# A helical minibinder against a Devosiaceae HIT domain-containing protein

A lone tryptophan marked this site on a HIT domain-containing protein from Devosiaceae, where short strands lay beside the C-terminal helix. The binding effects described here, like the structures, came from computation rather than measurement.

Target sequence: MSAPADTVVGQRVALAREGRNPWLVARVSSGWVVMSDKQVVPGQLILLADPVVTTLNDLGPRERISFLTDMVLIGDALLAVTGCLRVNYDILGNTDPALHAHIVPRYVSETEERRVMPIWLYDWSTAELFSEDIHGELRRALGVEIARLTLAQAAE

Starting 64-residue binder: MTKEKLEELLKIFEEGEPEVQEEIAKIIESMLKEAEDEGDKEMVEILEILLDSVQIALQQEEQN

Structure prediction before any mutation:
């Protein structure tokens, strides 16, 4: 059983702290927002918990509220920037056992069959990899909106 | 006092062009120093997160 720091999440948080995470979108109170390395749908994000812990339930009560509030803040950014129909939120951890949340925009342009499925049922073998050429403007726009929403939250 | 400055920054952010973000970062840095001088640990944490987020957005802007 791996320590949380040794997981992919832990390694990517370490890269984010060093300014070397190539997927980096933004910093929020509970951690780091990155683009998923596979963009099954454009704008697919991950909130990586920092400090790195194993599960959501390992957080104290205030930290749980902070993590969940940040998930919604990131979802609000997706709605504003992409005009997606809705946001899906998934906290899993079976494959990579450190706390992270998938925050996934869902679009009317998805086929009717796909729109009723969680993205985990999509064919990931054909998914576009994140690339600056294709997703860089989207990454920048999401980072700006997340920063704006973080400022708005602090001003309340 | 600090909330009023944050609200002012928010308006600038919402109305400003991307290049104005450097000015926002400088204002946050000034507020951060004030919070540090006052020993306001909660505000320091908030401002550090805001500054990091704005600076990340600035770096991505430079890549365009």

The binder's helix 1 lay along the target's helix, around Val144, Ala147 and Leu151. Its helix 3 spanned that helix and the target's Leu24 to Ser29 stretch. Each mutant was compared with the parent, meaning the best design so far, and all swaps were in the binder.

## L10I and L50Q

L10I with L50Q made predicted binding much weaker. In helix 1, Leu10 had rested against target Leu151 and Ala152, whereas isoleucine only grazed Leu151. In helix 3, Gln50 traded leucine's packing on target Thr150 and Leu151 for a hydrogen bond to the Ala147 backbone. Both swaps plausibly uncovered a hydrophobic patch, and the parent stayed.

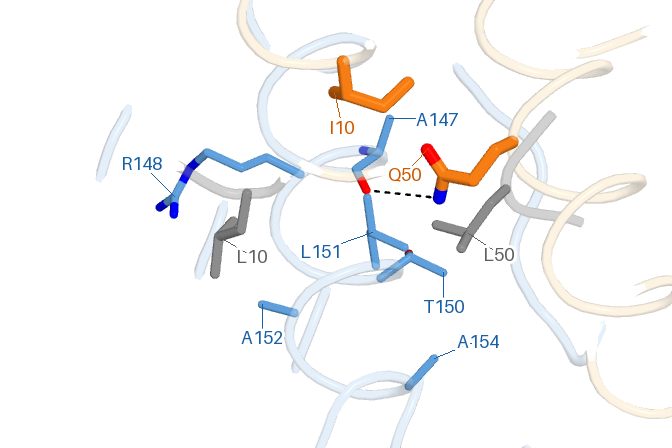
L50Q and L10I near target Ala147, Thr150 and Leu151, with old side chains gray, new ones orange and target residues blue. Each close-up shows one of several predicted models, with close polar atoms joined by dashes; a bond that most other predictions lack is treated as absent in the text.

## M1N and I46L

M1N and I46L on the target: probable improvement. Neither residue at position 1 made a lasting contact. In helix 3, Ile46 had only brushed target Ala154, but leucine packed against both Leu151 and Ala154, and the pose shifted. Branching farther from the backbone may have suited that patch, though the swaps were not separated. This mutant became the parent.

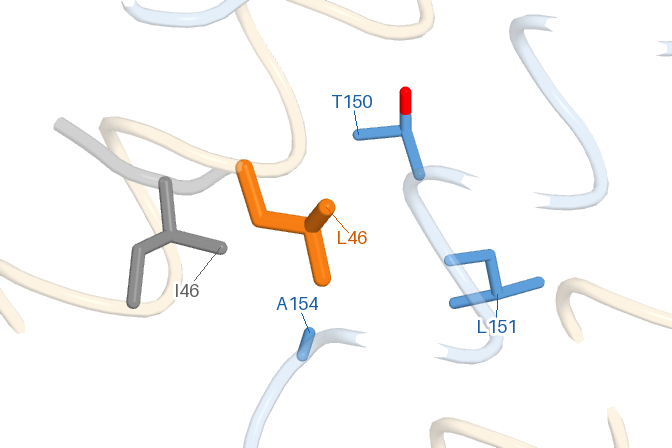
I46L beside target Thr150, Leu151 and Ala154.

## S53Y and E61W

When S53Y and E61W were introduced, the predicted verdict for binding was severe impairment. In helix 3, Ser53 had sat against target Ala26 and hydrogen-bonded to the Arg27 backbone, while Glu61 skimmed Arg140. The mutant could not be placed reliably. A ring may have been too large for the serine's niche, and neither swap was kept.

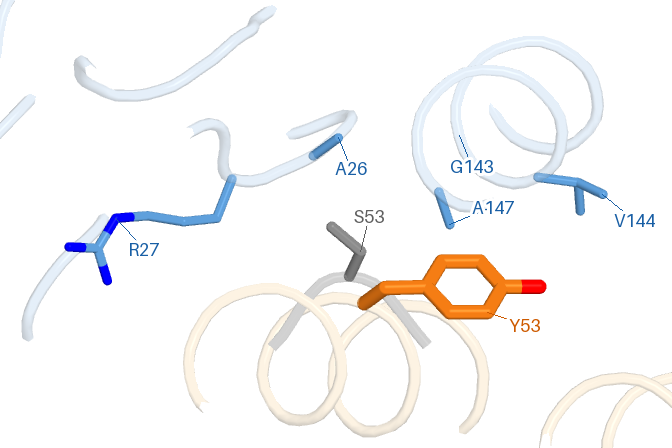
S53Y among target Ala26, Arg27, Gly143 and Ala147.

## L6Y and E45L

With L6Y and E45L in place, modelled binding was much weaker than the parent's. Leu6 had packed on target Leu151; tyrosine lay on Ala154 and Ala155 instead. Leu45 lost glutamate's faint touch on target Ser29. The pose shifted, and binder Glu7, Leu10 and Glu14 lost contacts, suggesting that helix 1 had been displaced. The parent remained.

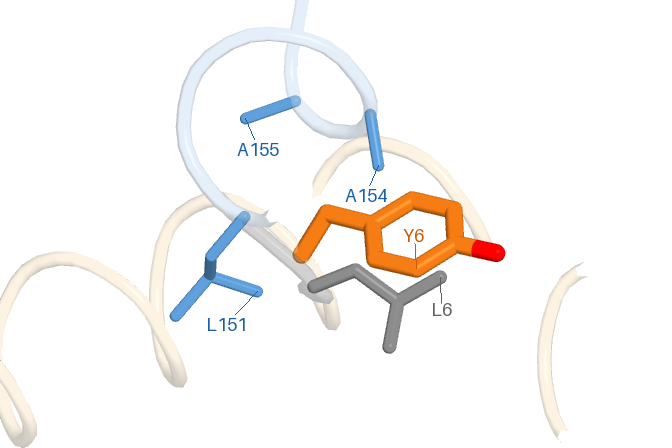
L6Y near target Leu151, Ala154 and Ala155, with the old binder laid onto the new pose.

## L46M and S53E

The L46M/S53E mutant's engagement with the target likely faded sharply. Met46 lost leucine's packing on target Leu151 and Ala154, and Glu53 lost serine's hold on Ala26 and the Arg27 backbone. The binder adopted a different pose, perhaps because a long, charged side chain fitted poorly at position 53. Both swaps were dropped.

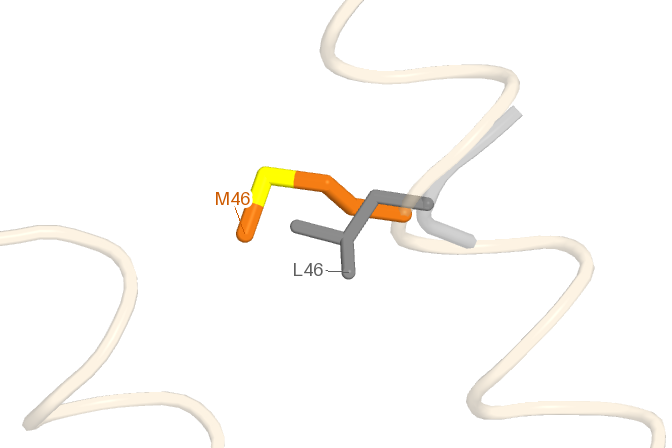
L46M, with the old binder laid onto the new pose and no target residue near enough to draw.

## L10F, F13M, E14N and E61F

L10F, F13M, E14N and E61F made computed binding far weaker. Position 10 moved from target Ala147 to Leu151, and position 13 from Val144 to Ala147. Asn14 gave up glutamate's packing on target Val144 and merely grazed Arg148, while Phe61 lost a light contact with Arg140. Leaving Val144 exposed may have been costly, but no swap could be singled out. The parent stayed.

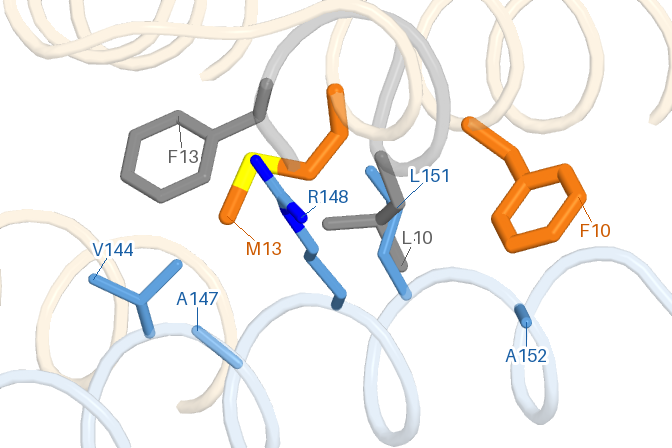
L10F and F13M near target Val144, Ala147 and Leu151, with the old binder laid onto the new pose.

## L6W and I49W

L6W and I49W on the target: probable heavy impairment. Leu6 had covered target Leu151, and Ile49 in helix 3 had lain along Arg27, Val28 and Ser29. No dependable pose emerged with the tryptophans, whose rings may have crowded these close-fitting positions. Neither was retained.

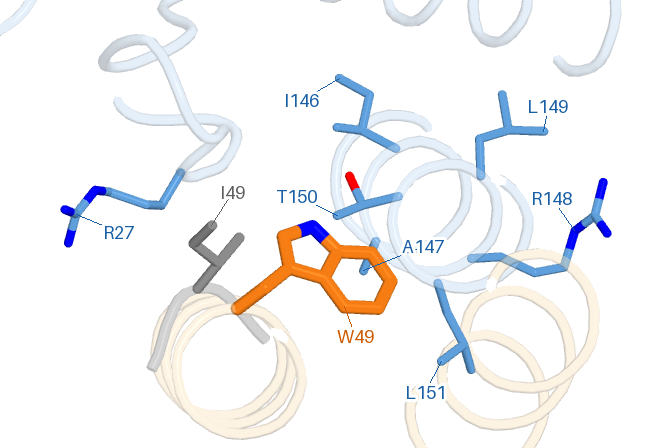
I49W near target Arg27, Ala147 and Thr150, with the mutant laid onto the parent's pose.

## L10F and N64D

When L10F and N64D were introduced, the expected verdict was impairment. Phe10 kept leucine's contact with target Ala147 and added Leu151, but binder Leu46 lost its own packing there. At the binder's tip, Asp64 put a negative charge near target Glu132, which asparagine had only brushed. Crowding or repulsion could have been responsible, and the parent stood.

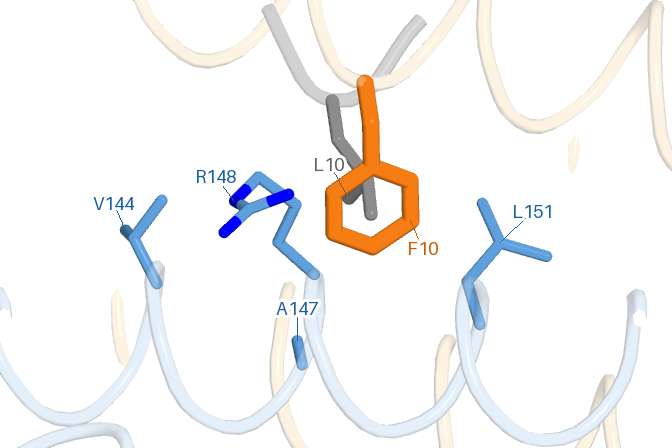
L10F beside target Val144, Ala147 and Leu151.

## K3R and D52G

With K3R and D52G in place, predicted binding fell far below the parent's. In helix 1, Arg3 left lysine's spot on target Leu151 for Ala154 and Ala155, hydrogen-bonding to the Ala154 backbone. Gly52 lost aspartate's packing and salt bridge with target Arg27. That loss, together with glycine's tendency to loosen helices, was a plausible cause. The mutant was set aside.

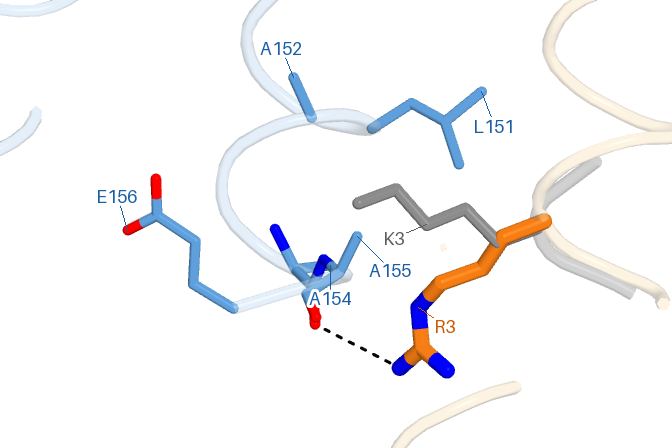
K3R near target Leu151, Ala154 and Ala155.

## I56K and E61D

The I56K/E61D mutant's engagement with the target likely dropped steeply. Ile56 had nestled against target Leu24, Val25, Ala26 and Trp32, while Glu61 scarcely reached Arg140. The mutant's placement was uncertain. Burying lysine's charge against such nonpolar residues would probably have been costly, and the parent was kept.

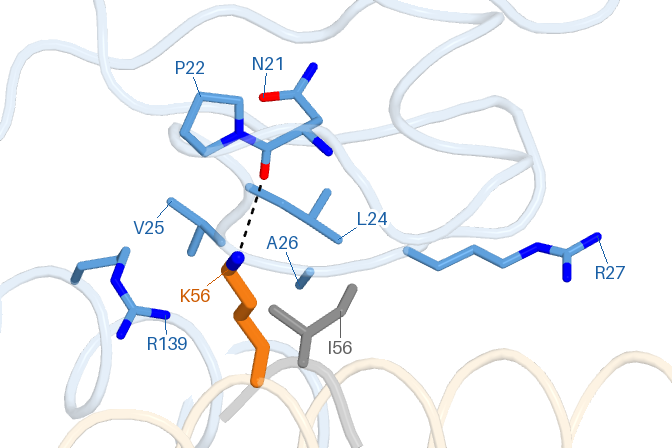
I56K beside target Leu24, Val25 and Ala26.

## I49S and Q60N

I49S with Q60N made modelled binding much weaker. Ser49 replaced isoleucine's packing along target Arg27 to Ser29 with a hydrogen bond to the Arg27 backbone. Asn60 still lay on target Arg139, as glutamine had, and bonded to the Leu24 backbone. The new hydrogen bonds apparently did not repay the lost packing, so neither swap advanced.

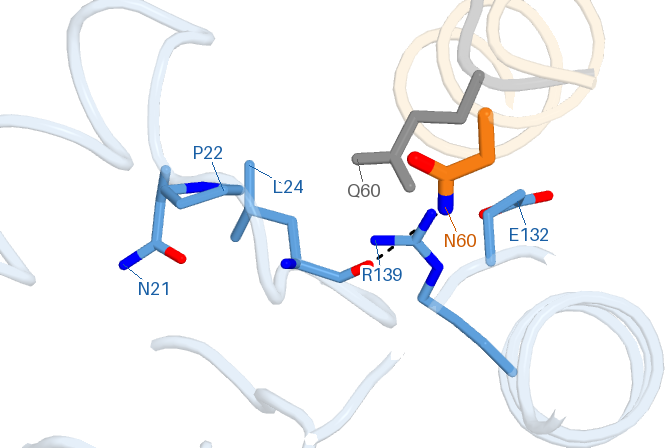
Q60N near target Leu24 and Arg139.

## E45Q, D52E, I56L and E61S

E45Q, D52E, I56L and E61S on the target: probable severe impairment. Glu45 and Glu61 had been marginal contacts, but Asp52 had paired with target Arg27 and Ile56 had filled the patch by Trp32. No trustworthy pose remained. Although D52E and I56L preserved chemistry, the result hinted that length and branching mattered too. The parent stayed.

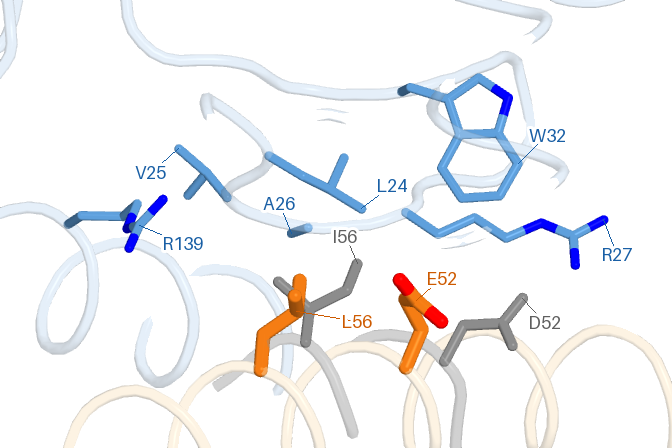
I56L and D52E near target Leu24, Ala26, Arg27 and Trp32.

## L50I and S53Y

When L50I and S53Y were introduced, the computed verdict was major impairment. Leu50 had packed on target Ala147, and Ser53 against Ala26 and the Arg27 backbone. As before with Tyr53, the binder had no reliable placement, strengthening the case for crowding there, though L50I may have contributed. Both were discarded.

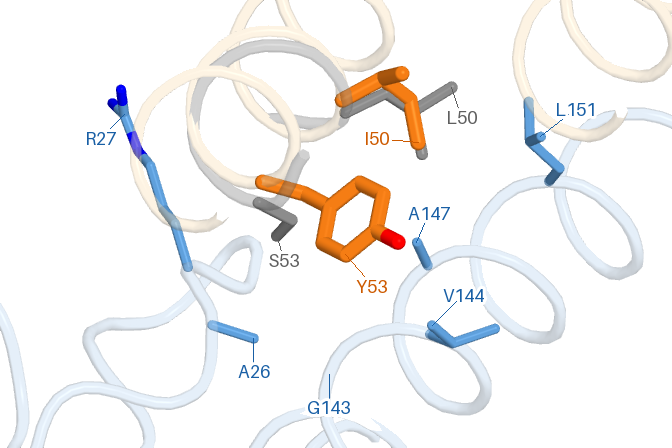
S53Y and L50I near target Ala26, Arg27 and Ala147.

## F13Y and I49Q

With F13Y and I49Q in place, expected binding was far weaker than the parent's. Tyr13 kept phenylalanine's contact with target Val144, bonded to its backbone and reached Ala147 and Arg148. Gln49 still packed on target Arg27 and Val28, but exchanged packing on Ser29 for a backbone hydrogen bond. Binder Glu7, Leu10 and Glu14 lost contacts while Leu6 and Leu9 gained some, so the cause was unclear. The parent remained.

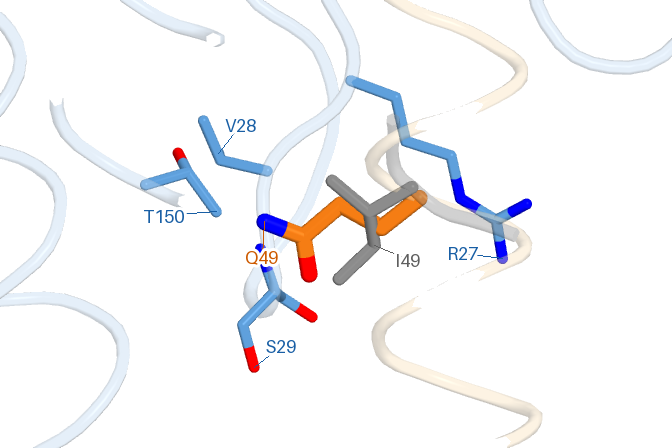
I49Q along target Arg27, Val28 and Ser29.

## K3Y and A57I

The K3Y/A57I mutant's engagement with the target likely intensified. Tyr3 lay on target Ala154 and Ala155 instead of lysine's partner, Leu151. In helix 3, Ala57 had hardly reached target Arg139 and Arg140, whereas isoleucine packed on Arg140, Gly143 and Val144. Binder Glu61 also gained a salt bridge to Arg140. Small target residues probably left room for both larger side chains, and this mutant became the parent.

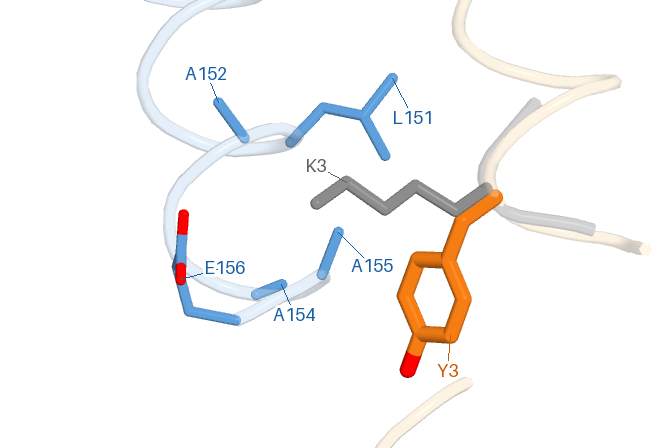
K3Y near target Leu151, Ala154 and Ala155.

## E14D, S53T, Q59R and E62R

E14D, S53T, Q59R and E62R made predicted binding stronger. Asp14 stayed on target Val144 and added a salt bridge and a backbone hydrogen bond with Arg140. Thr53 preserved serine's contacts with target Ala26 and Arg27. Arg59 lost glutamine's hydrogen bond to the target's Gly19 backbone, and position 62 stayed free. The new charge pair offered a plausible explanation, though it was not isolated. All four swaps were carried forward.

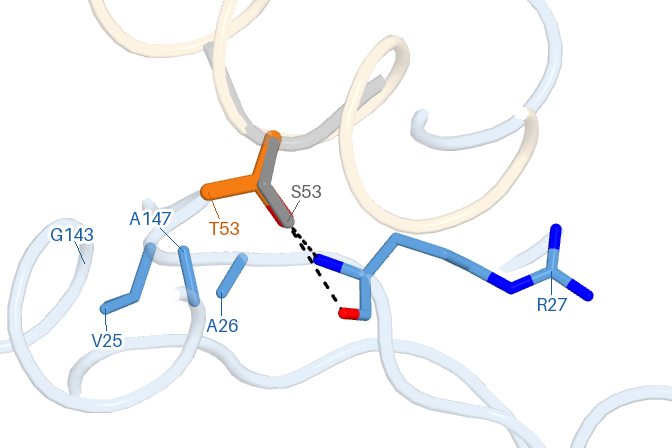
S53T among target Ala26, Arg27, Gly143 and Ala147.

## E7A, E45N, R62K and Q63A

E7A, E45N, R62K and Q63A on the target: probably a wash. Ala7 retained little of glutamate's packing on target Leu151, and Asn45 lost the hydrogen bond Glu45 had by then formed with Ser29. Positions 62 and 63 made no lasting contact either way. These edge contacts seemed dispensable, and the parent stayed.

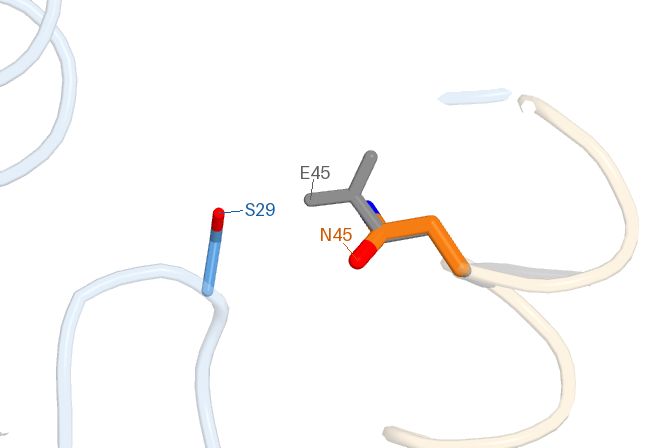
E45N beside target Ser29.

## K5T and I49T

When K5T and I49T were introduced, the predicted verdict was little change. Position 5 stayed off the interface. Thr49 lost isoleucine's contact with target Ser29 but still packed on Arg27 and Val28. Threonine shares isoleucine's branching at the beta carbon, which serine, glutamine and tryptophan lack, so shape may have mattered most. The parent was retained.

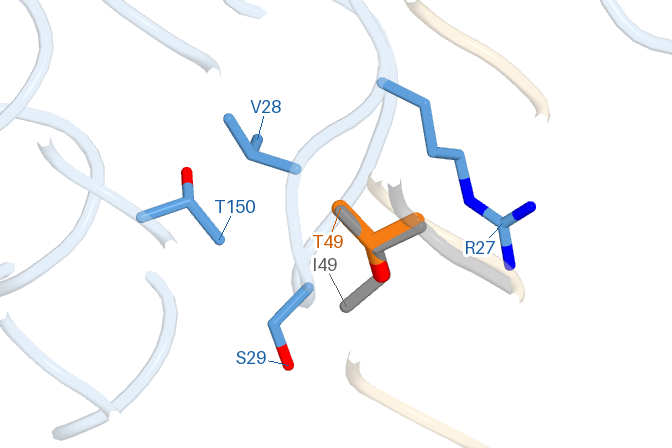
I49T along target Arg27, Val28 and Ser29.

## E48Q and E61A

With E48Q and E61A in place, modelled binding was about the same as the parent's. Position 48 made no steady contact, and Ala61 lost glutamate's packing and salt bridge with target Arg140. The parent's Asp14 also paired with that arginine, perhaps making Glu61 redundant. The parent stayed.

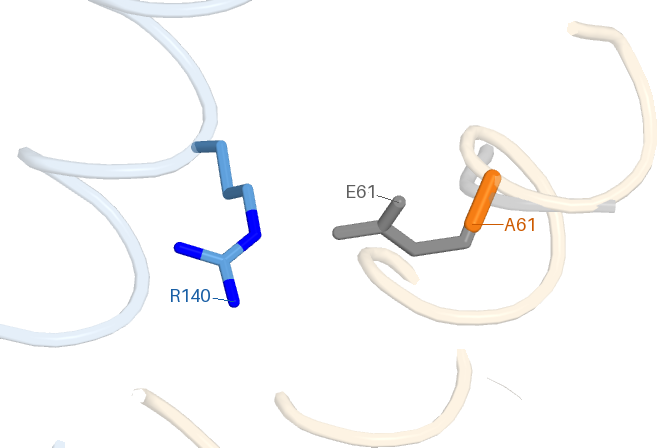
E61A beside target Arg140.

## The best design and what the target favored

The best design carried M1N, K3Y, E14D, I46L, S53T, A57I, Q59R and E62R. It had a confidently modelled interface and was predicted to bind far better than the start.

Final sequence: NTYEKLEELLKIFDEGEPEVQEEIAKIIESMLKEAEDEGDKEMVELLEILLDTVQIILRQERQN

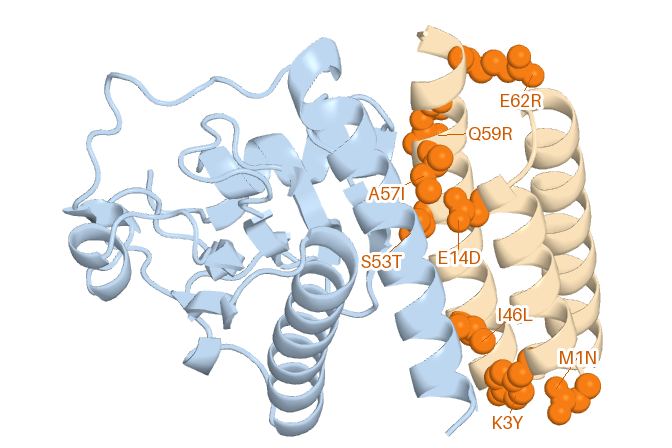
The final complex, with the target pale blue, the binder pale orange and side chains that differ from the start as orange spheres.

Because swaps came in groups, each positional preference remained an inference. The predictions favored nonpolar cover for the target's helix: binder leucines at 6, 10, 46 and 50 over target Ala147 to Ala154, Tyr3 at the helix end, and Ile57 against Gly143 and Val144. Along the strands, they favored a beta-branched residue at binder position 49, a small hydroxyl-bearing one at 53, and isoleucine at 56 against target Trp32. Binder Asp52 and Asp14 supplied partners for target Arg27 and Arg140, and Gln60 hydrogen-bonded to target Leu24 and Arg139.

The predictions disfavored large rings at binder positions 6, 10, 49 and 53, charge at 53 or 56, glutamine at 50, loss of Asp52, and possibly an acid near target Glu132. Binder positions 5, 7, 45, 48 and 61 to 63 tolerated the swaps tried in the best design.